Mutating a minibinder against phospholipase D

The target is phospholipase D from a candidate division KSB1 bacterium.

Target sequence: MKAIEPTYNWQTAIVDPIVGSSFFDKAAHMIDNARESISICIFTARYYRGQSRNPINSLFNALRRAANRGVDVRILLNQNFSDSQADLHNRFITQYFKAKNFQAAMGGKSTRIHAKLILIDNHITIIGSHNYSARAHKTNFESSVIIKSPEITLFFINEFERLWKSRMLIPGKVTQ

Starting binder sequence: FKEVVEKLAKVSDPEEKRAIIVDGFEYVAELRSEFTGGNGDNDDVTFSPAQFQIISSMIDILQRALDEVEQ

Folding the sequences together gives this model.
């Protein structure tokens, strides 16, 4: 029997649990209140043109409003290195955001980003299962939590910064 | 889409180019919606090989143009 026991870093925090479609309205509200920084890791994000009431587009519009206020917005999307339909969608949204002057990038080759993470102002963490897609909004059982904690948020910011440093600087270009 | 490419060739101002590139991505989004039957809510719809090639080629063109603007 192994003698290794896990080590815990127990924290207290104010939390708000989220199930289902209320995620997008709550996330957009927290983003609209951001003052300094937003850092996002996301596995899948879709843009639904012509659907002004689509909550996913409302989330993107909240991010645009934050950037216009001078908030430092960074979005890191998973890159699938096989020829896949999902990768095409993430390529589209990454480049679209870059064209709109967002700091957007796809992840590097060595790490698959399966996280669904929003980090706001060094003290708010939104973490869970919600991708930015119609399935997450309408079909799937999804759960997330909003956590108000500087310690938890700085923990995840440190991990985000490592992933951001390893991002694909020229999307779609393969370097040996 | 050809109109977007032609405009990009005539314009040298980076911010004007960026606006044209955004227009290009909006056209790609419209085309994606047409390929999926106008229902953007169906995440499971995949593009045919021909549709995939068209969308991928347009994204590649816009991406290269954007890379030039950002240099």

All structures here are computer models, and every effect on binding is predicted from them rather than measured.

The first candidate is Gly40Tyr/Phe47Leu, in the binder's loop. Gly40 grazes the target's Tyr48 and Gln51, while Phe47 rests against target Leu88 and His89. Would swapping the starting design for this one improve our binder?

Prediction: Yes, an improvement. It becomes the template, the design that further mutations build on. Tyr40 spreads over target Tyr48, Gln51, Asn54, Ala134 and Lys138, while Leu47 keeps only a backbone hydrogen bond to target Gln85. The added packing may outweigh what is lost.

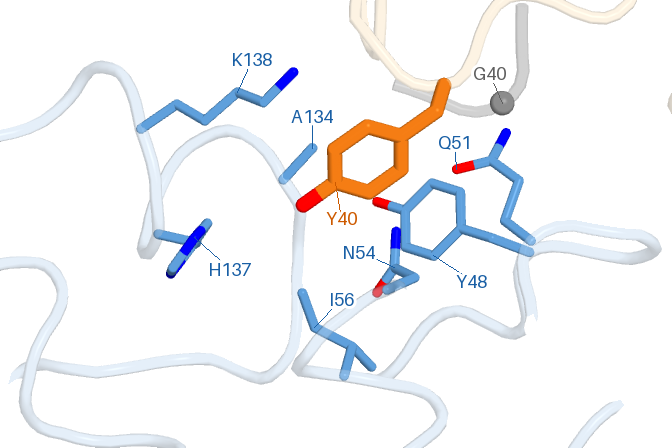
Gly40Tyr, with the old side chain gray, the new one orange, and target residues including Tyr48, Gln51 and Lys138 blue. Throughout, dashed lines are the polar contacts of just the one model drawn; the description keeps to bonds found in a majority of the models.

In binder helix 2, Glu15 brushes target Asn101, and Val22 sits against target Ala99 and Lys100. Where does Glu15Ser/Val22Trp land relative to the template?

Prediction: Far below it. No reliable binding pose emerges, so contacts cannot explain the drop. Tryptophan may simply be too large for valine's place.

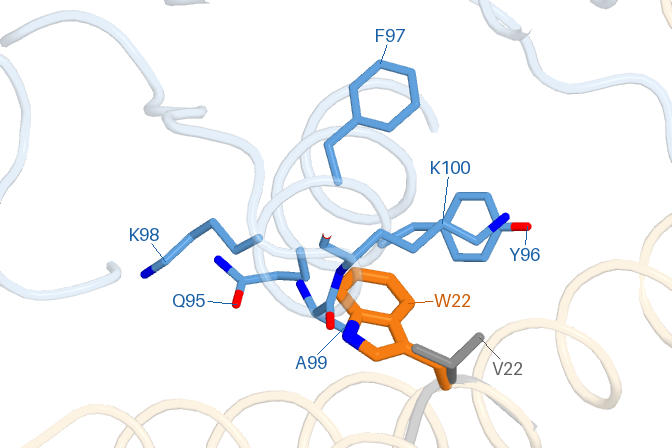
Val22Trp overlaid on the template's pose, near target Ala99 and Lys100.

Phe25Val/Glu30Trp/Tyr40Thr changes helix 2 and the loop. Phe25 nestles among target Phe92, Gln95, Tyr96 and Ala99, Glu30 hardly reaches target Arg49, and Tyr40 covers the patch around target Tyr48. Would this be a stronger or weaker candidate?

Prediction: Much weaker, it seems, with no trustworthy pose. Removing well-packed aromatic rings is a plausible cause, but no single mutation can be blamed.

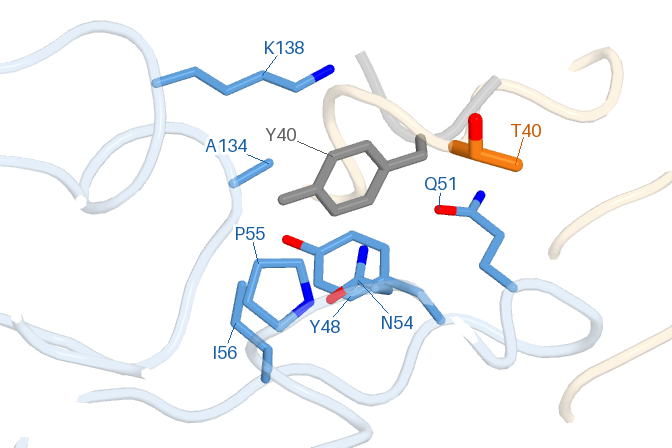
Tyr40Thr overlaid on the template's pose, near target Tyr48, Gln51 and Lys138.

On helix 2, Arg32 touches target His89 and lies near the similarly charged target Arg46, while Ser33 has no lasting contact. On helix 3, Gln63 hydrogen-bonds to target Arg91 and leans on target Gln95. Does Arg32Met/Ser33Gln/Gln63Arg reduce the binder's affinity?

Prediction: No, it raises it, and this becomes the template. Met32 meets target Phe92, Gln33 lies against target Arg49 and hydrogen-bonds to its backbone, and Arg63 contacts target Gln95 and Pro171. Less charge repulsion and the new contacts could both contribute.

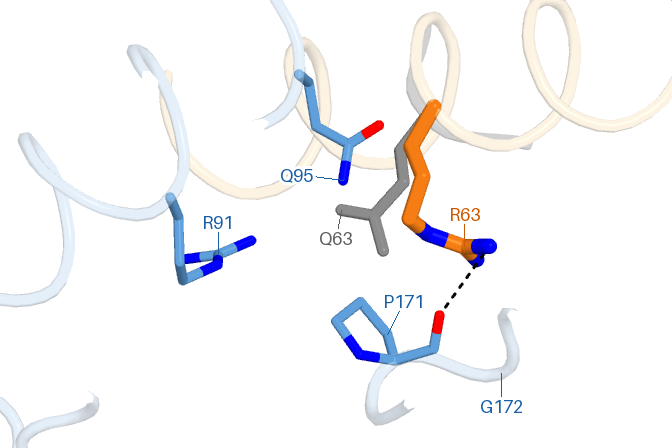
Gln63Arg beside target Arg91, Gln95 and Pro171.

The binder's loop residue Asp43 forms a salt bridge with target Arg46 and hydrogen-bonds to target Tyr48 and the backbone of target Arg135. Does Asp43Glu leave binding increased, decreased or unchanged?

Prediction: Increased, so Glu43 joins the template. It packs against the target's Arg46 and Arg135 and hydrogen-bonds to its Ser133 and the backbone of its Ala134 and Arg135. The salt bridge and Tyr48 bond are gone, but the longer side chain probably seats its carboxylate better at the start of a target helix, where backbone NH groups welcome negative charge.

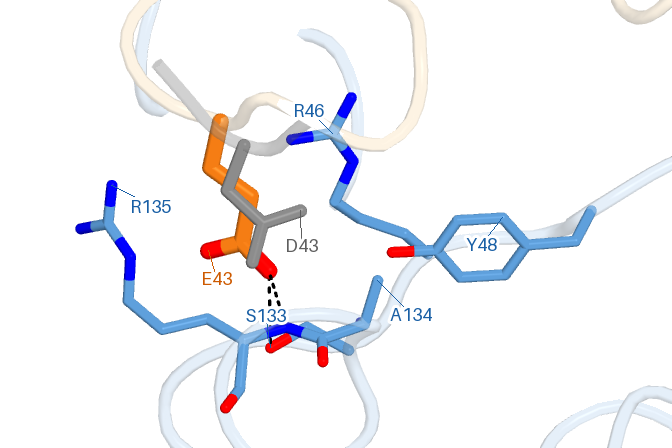
Asp43Glu among target Arg46, Ser133, Ala134 and Arg135.

Ile59, on binder helix 3, touches target Phe92. Does Ile59Phe strengthen the binder's hold?

Prediction: No, binding gets much weaker. Phe59 reaches target Leu88, Arg91 and Phe92, but binder Ile55 loses Leu88 and binder Ser56 loses its hydrogen bond to Arg91. The ring seems to gain contacts by crowding out its neighbors.

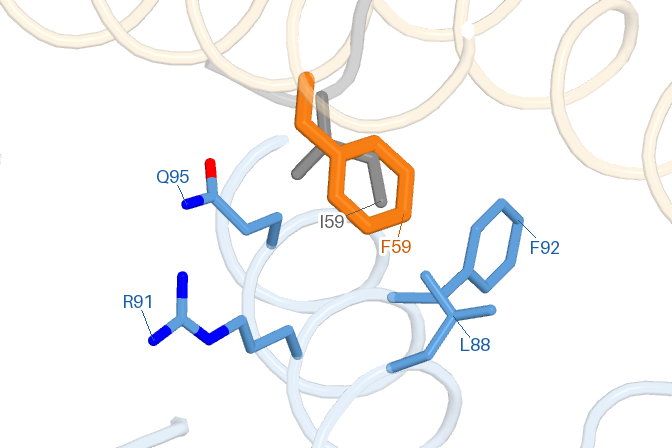
Ile59Phe beside target Leu88, Arg91 and Phe92.

Phe25Arg/Val28Phe changes helix 2 residues that both touch target Phe92, with Phe25 also against target Gln95, Tyr96 and Ala99. Would trading the template for this candidate be an improvement?

Prediction: No, a large setback, and the binder's placement is uncertain. A charged arginine probably suits this aromatic patch poorly, although the extra bulk at position 28 could also hurt.

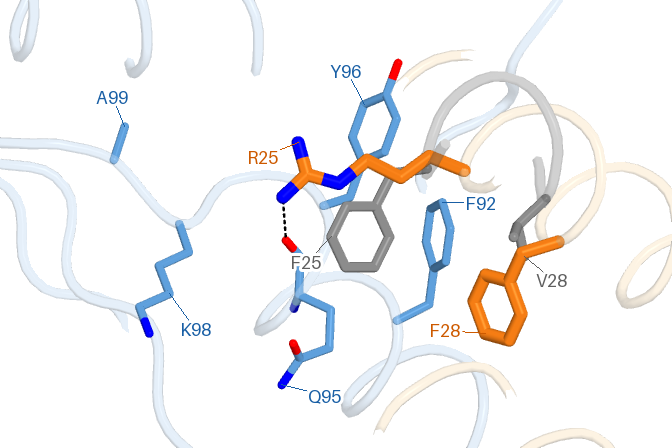
Phe25Arg/Val28Phe with target Phe92, Gln95 and Tyr96.

The small Ala29 of binder helix 2 tucks against target Tyr47, Arg49 and Phe92. Where does Ala29Asp land relative to the template?

Prediction: Far below it. Asp29 gains a salt bridge with target Arg49, but both it and binder Glu26 lose contact with target Tyr47. The site is probably too snug to take a carboxylate without disturbing its surroundings.

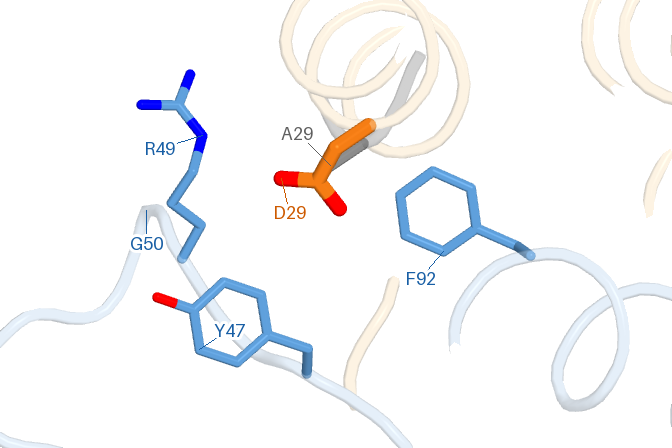
Ala29Asp beside target Tyr47, Arg49 and Phe92.

On helix 3, Phe52 covers target Ser84, Gln85 and Leu88, and binder Ile55 also meets that leucine. Would Phe52Ser/Ile55Trp be a stronger or weaker binder?

Prediction: Much weaker, it seems. Ser52 scarcely reaches the target. Trp55 contacts target Leu88 and His89, while binder Tyr40 loses the hold on His89 that it has in the template. Both the gap left at 52 and crowding at 55 may matter.

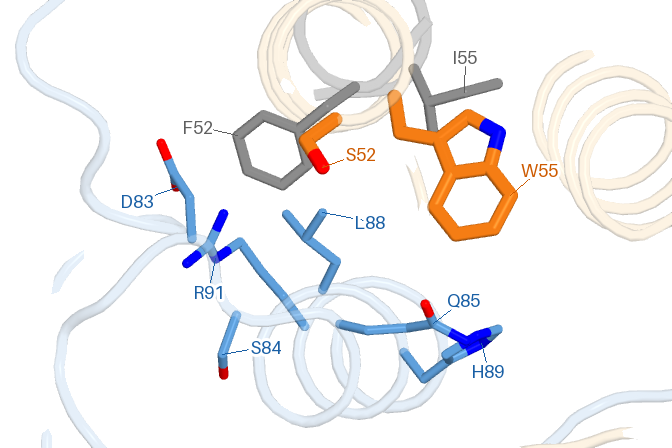
Phe52Ser/Ile55Trp near target Ser84, Gln85, Leu88 and His89.

Next comes Arg18Gln/Arg63Phe/Glu70Lys. Arg18, on helix 2, hydrogen-bonds to target Asn101 and the backbone of target Lys98 and Ala99. On helix 3, Arg63 rests on target Gln95 and Glu70 skims target Lys98. Do these mutations reduce affinity?

Prediction: Yes, they reduce it. Phe63 contacts target Gln95 and Ile170, and Lys70 hydrogen-bonds to target Asn101, but Gln18 loses the bond to target Lys98 along with arginine's packing. That loss, or placing a positive charge near Lys98, may be responsible.

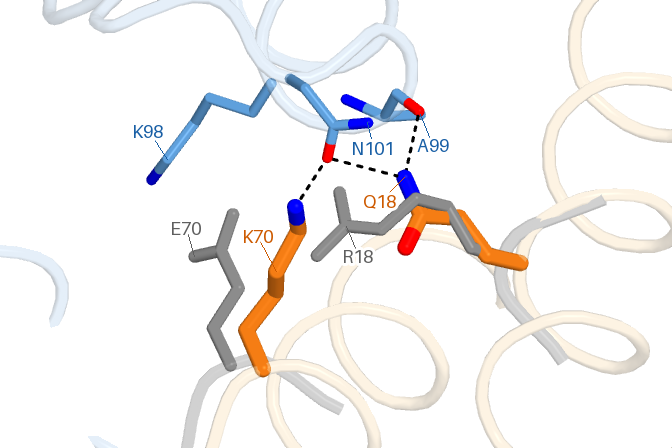
Arg18Gln/Glu70Lys around target Lys98, Ala99 and Asn101.

In the binder's loop, Tyr40 now engages target Arg46, Tyr47, Tyr48 and His89. Asp41 hydrogen-bonds to target Gln51 and forms a salt bridge with target Lys138. Is binding increased, decreased or unchanged by Tyr40Val/Asp41Phe?

Prediction: Decreased. Val40 touches target Tyr48 and Gln51, and Phe41 touches target Ala134 and Lys138, but the polar bonds vanish. Nonpolar contact alone appears to be a poor substitute here.

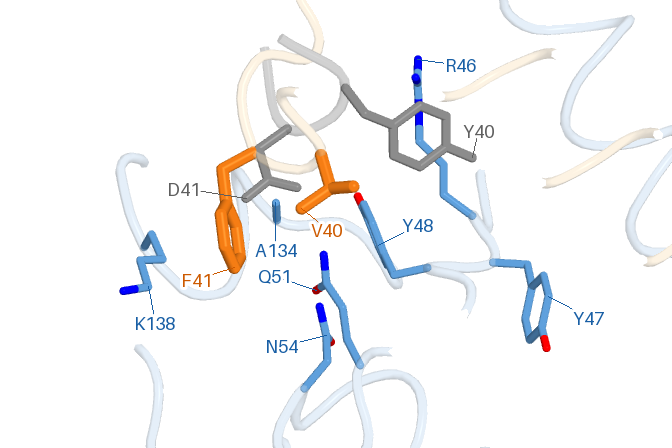
Tyr40Val/Asp41Phe near target Tyr48, Gln51, Ala134 and Lys138.

Glu26Asp/Asp41Glu/Asp-to-be-unchanged neighbors aside, the next candidate in full is Glu26Asp/Asp41Glu/Glu43Met. Glu26, on helix 2, bonds to target Tyr47, Tyr96 and Arg49. Binder Asp41 pairs with target Lys138, and Glu43 holds target Ser133 through Arg135. Does this candidate strengthen the binder's hold?

Prediction: No, binding gets weaker. Asp26 loses target Tyr47, Glu41 keeps its salt bridge but loses target Gln51, and Met43 merely touches target Tyr48. Lost hydrogen bonds at any of these sites could explain it.

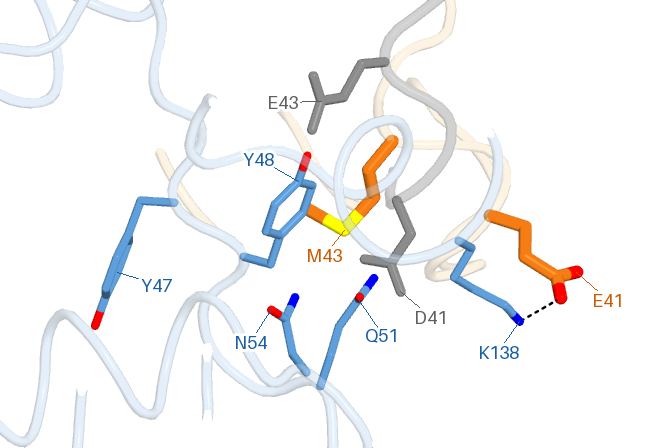
Asp41Glu/Glu43Met near target Tyr48, Gln51 and Lys138, with the template overlaid on the candidate's pose.

Back on binder helix 3, Ser56 hydrogen-bonds to target Arg91, and Arg63 lies against target Gln95. Would switching to Ser56Ala/Arg63Tyr improve on the template?

Prediction: No, a setback. Tyr63 contacts target Gln95 and Pro171, while Ala56 makes almost no contact. The missing serine hydroxyl is a possible cause, though its effect cannot be separated from the change at 63.

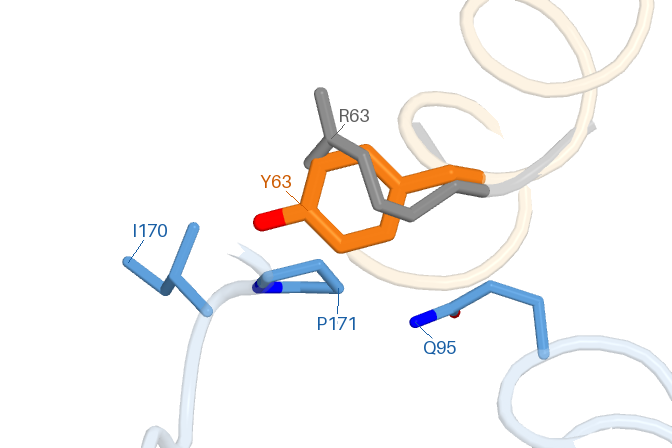
Arg63Tyr beside target Gln95, Ile170 and Pro171.

Arg18Phe/Ala29Tyr/Arg63Gln replaces the arginine bonded to target Lys98, Ala99 and Asn101, the alanine beside target Tyr47, and the arginine on target Gln95. Where does it land relative to the template?

Prediction: Far below it. Phe18 only grazes target Ala99, while Gln63 stays on target Gln95. Tyr29 meets target Arg49 and Phe92, but binder Glu26 again loses target Tyr47. That echo of Ala29Asp suggests crowding, perhaps compounded by the bonds lost at 18.

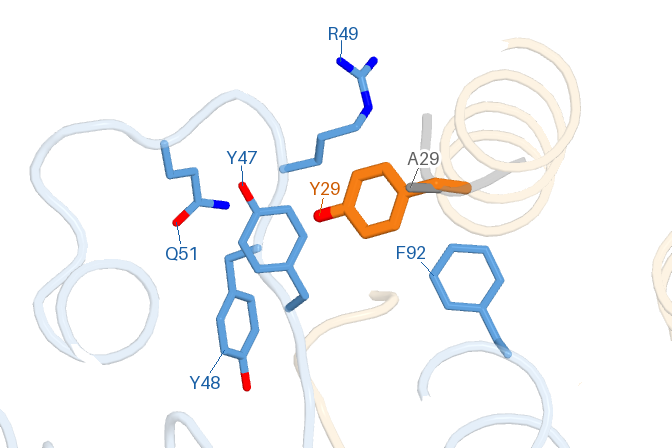
Ala29Tyr among target Tyr47, Arg49 and Phe92.

The binder's Leu47 offers only a backbone hydrogen bond to target Gln85. Would Leu47Phe, which restores the starting residue, be a stronger or weaker candidate?

Prediction: Stronger, it seems, and it becomes the template. Phe47 keeps that bond and regains target Leu88 and His89, probably because the ring fills space that leucine cannot. This suggests the first candidate owed its gain to Gly40Tyr.

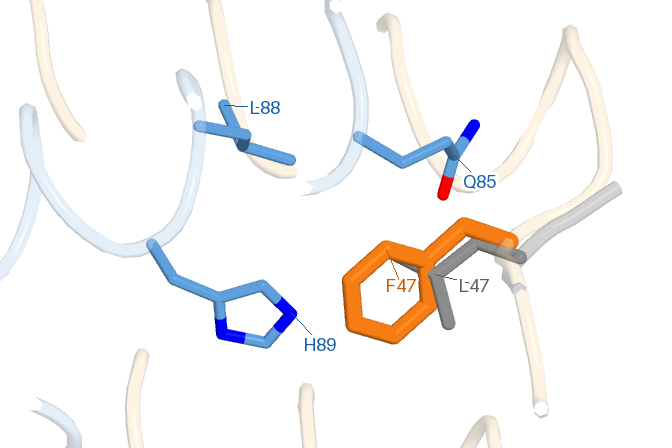
Leu47Phe beside target Gln85, Leu88 and His89.

The best design overall carries Arg32Met/Ser33Gln/Gly40Tyr/Asp43Glu/Gln63Arg. It is predicted to be far better than the start, and its interface is modelled with confidence.

Final binder sequence: FKEVVEKLAKVSDPEEKRAIIVDGFEYVAELMQEFTGGNYDNEDVTFSPAQFQIISSMIDILRRALDEVEQ

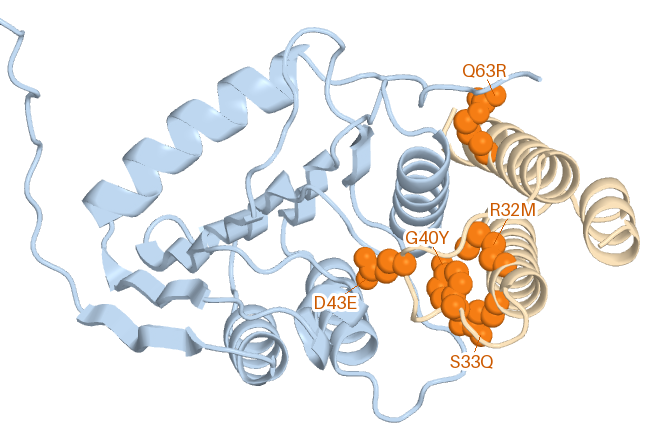
The final complex, with the target pale blue, the binder pale orange, and side chains that differ from the start as orange spheres.

Against this target, the predictions favor a closely fitted hydrophobic face over the helix carrying its Leu88, Phe92 and Tyr96. On the binder, that means phenylalanine at 25, 47 and 52, medium-sized nonpolar side chains at 28, 32, 55 and 59, and a small alanine at 29.

Around that face, they favor polar binder residues with enough reach: Arg18 for the backbone near target Ala99, Glu26 and Gln33 around target Arg49, Tyr40 against target Tyr48 and His89, Asp41 for target Lys138, and Glu43 for target Ser133 through Arg135. Binder Ser56 and Arg63 complete the edge. The evidence is most direct at binder positions 29, 43, 47 and 59, which are each mutated alone.

The predictions discourage enlarging binder positions 29 or 59, and probably 22, 28 or 55. They also weigh against removing the interface aromatics or replacing hydrogen-bonding residues with nonpolar ones. A new contact, even a salt bridge, may not repay the contacts it displaces.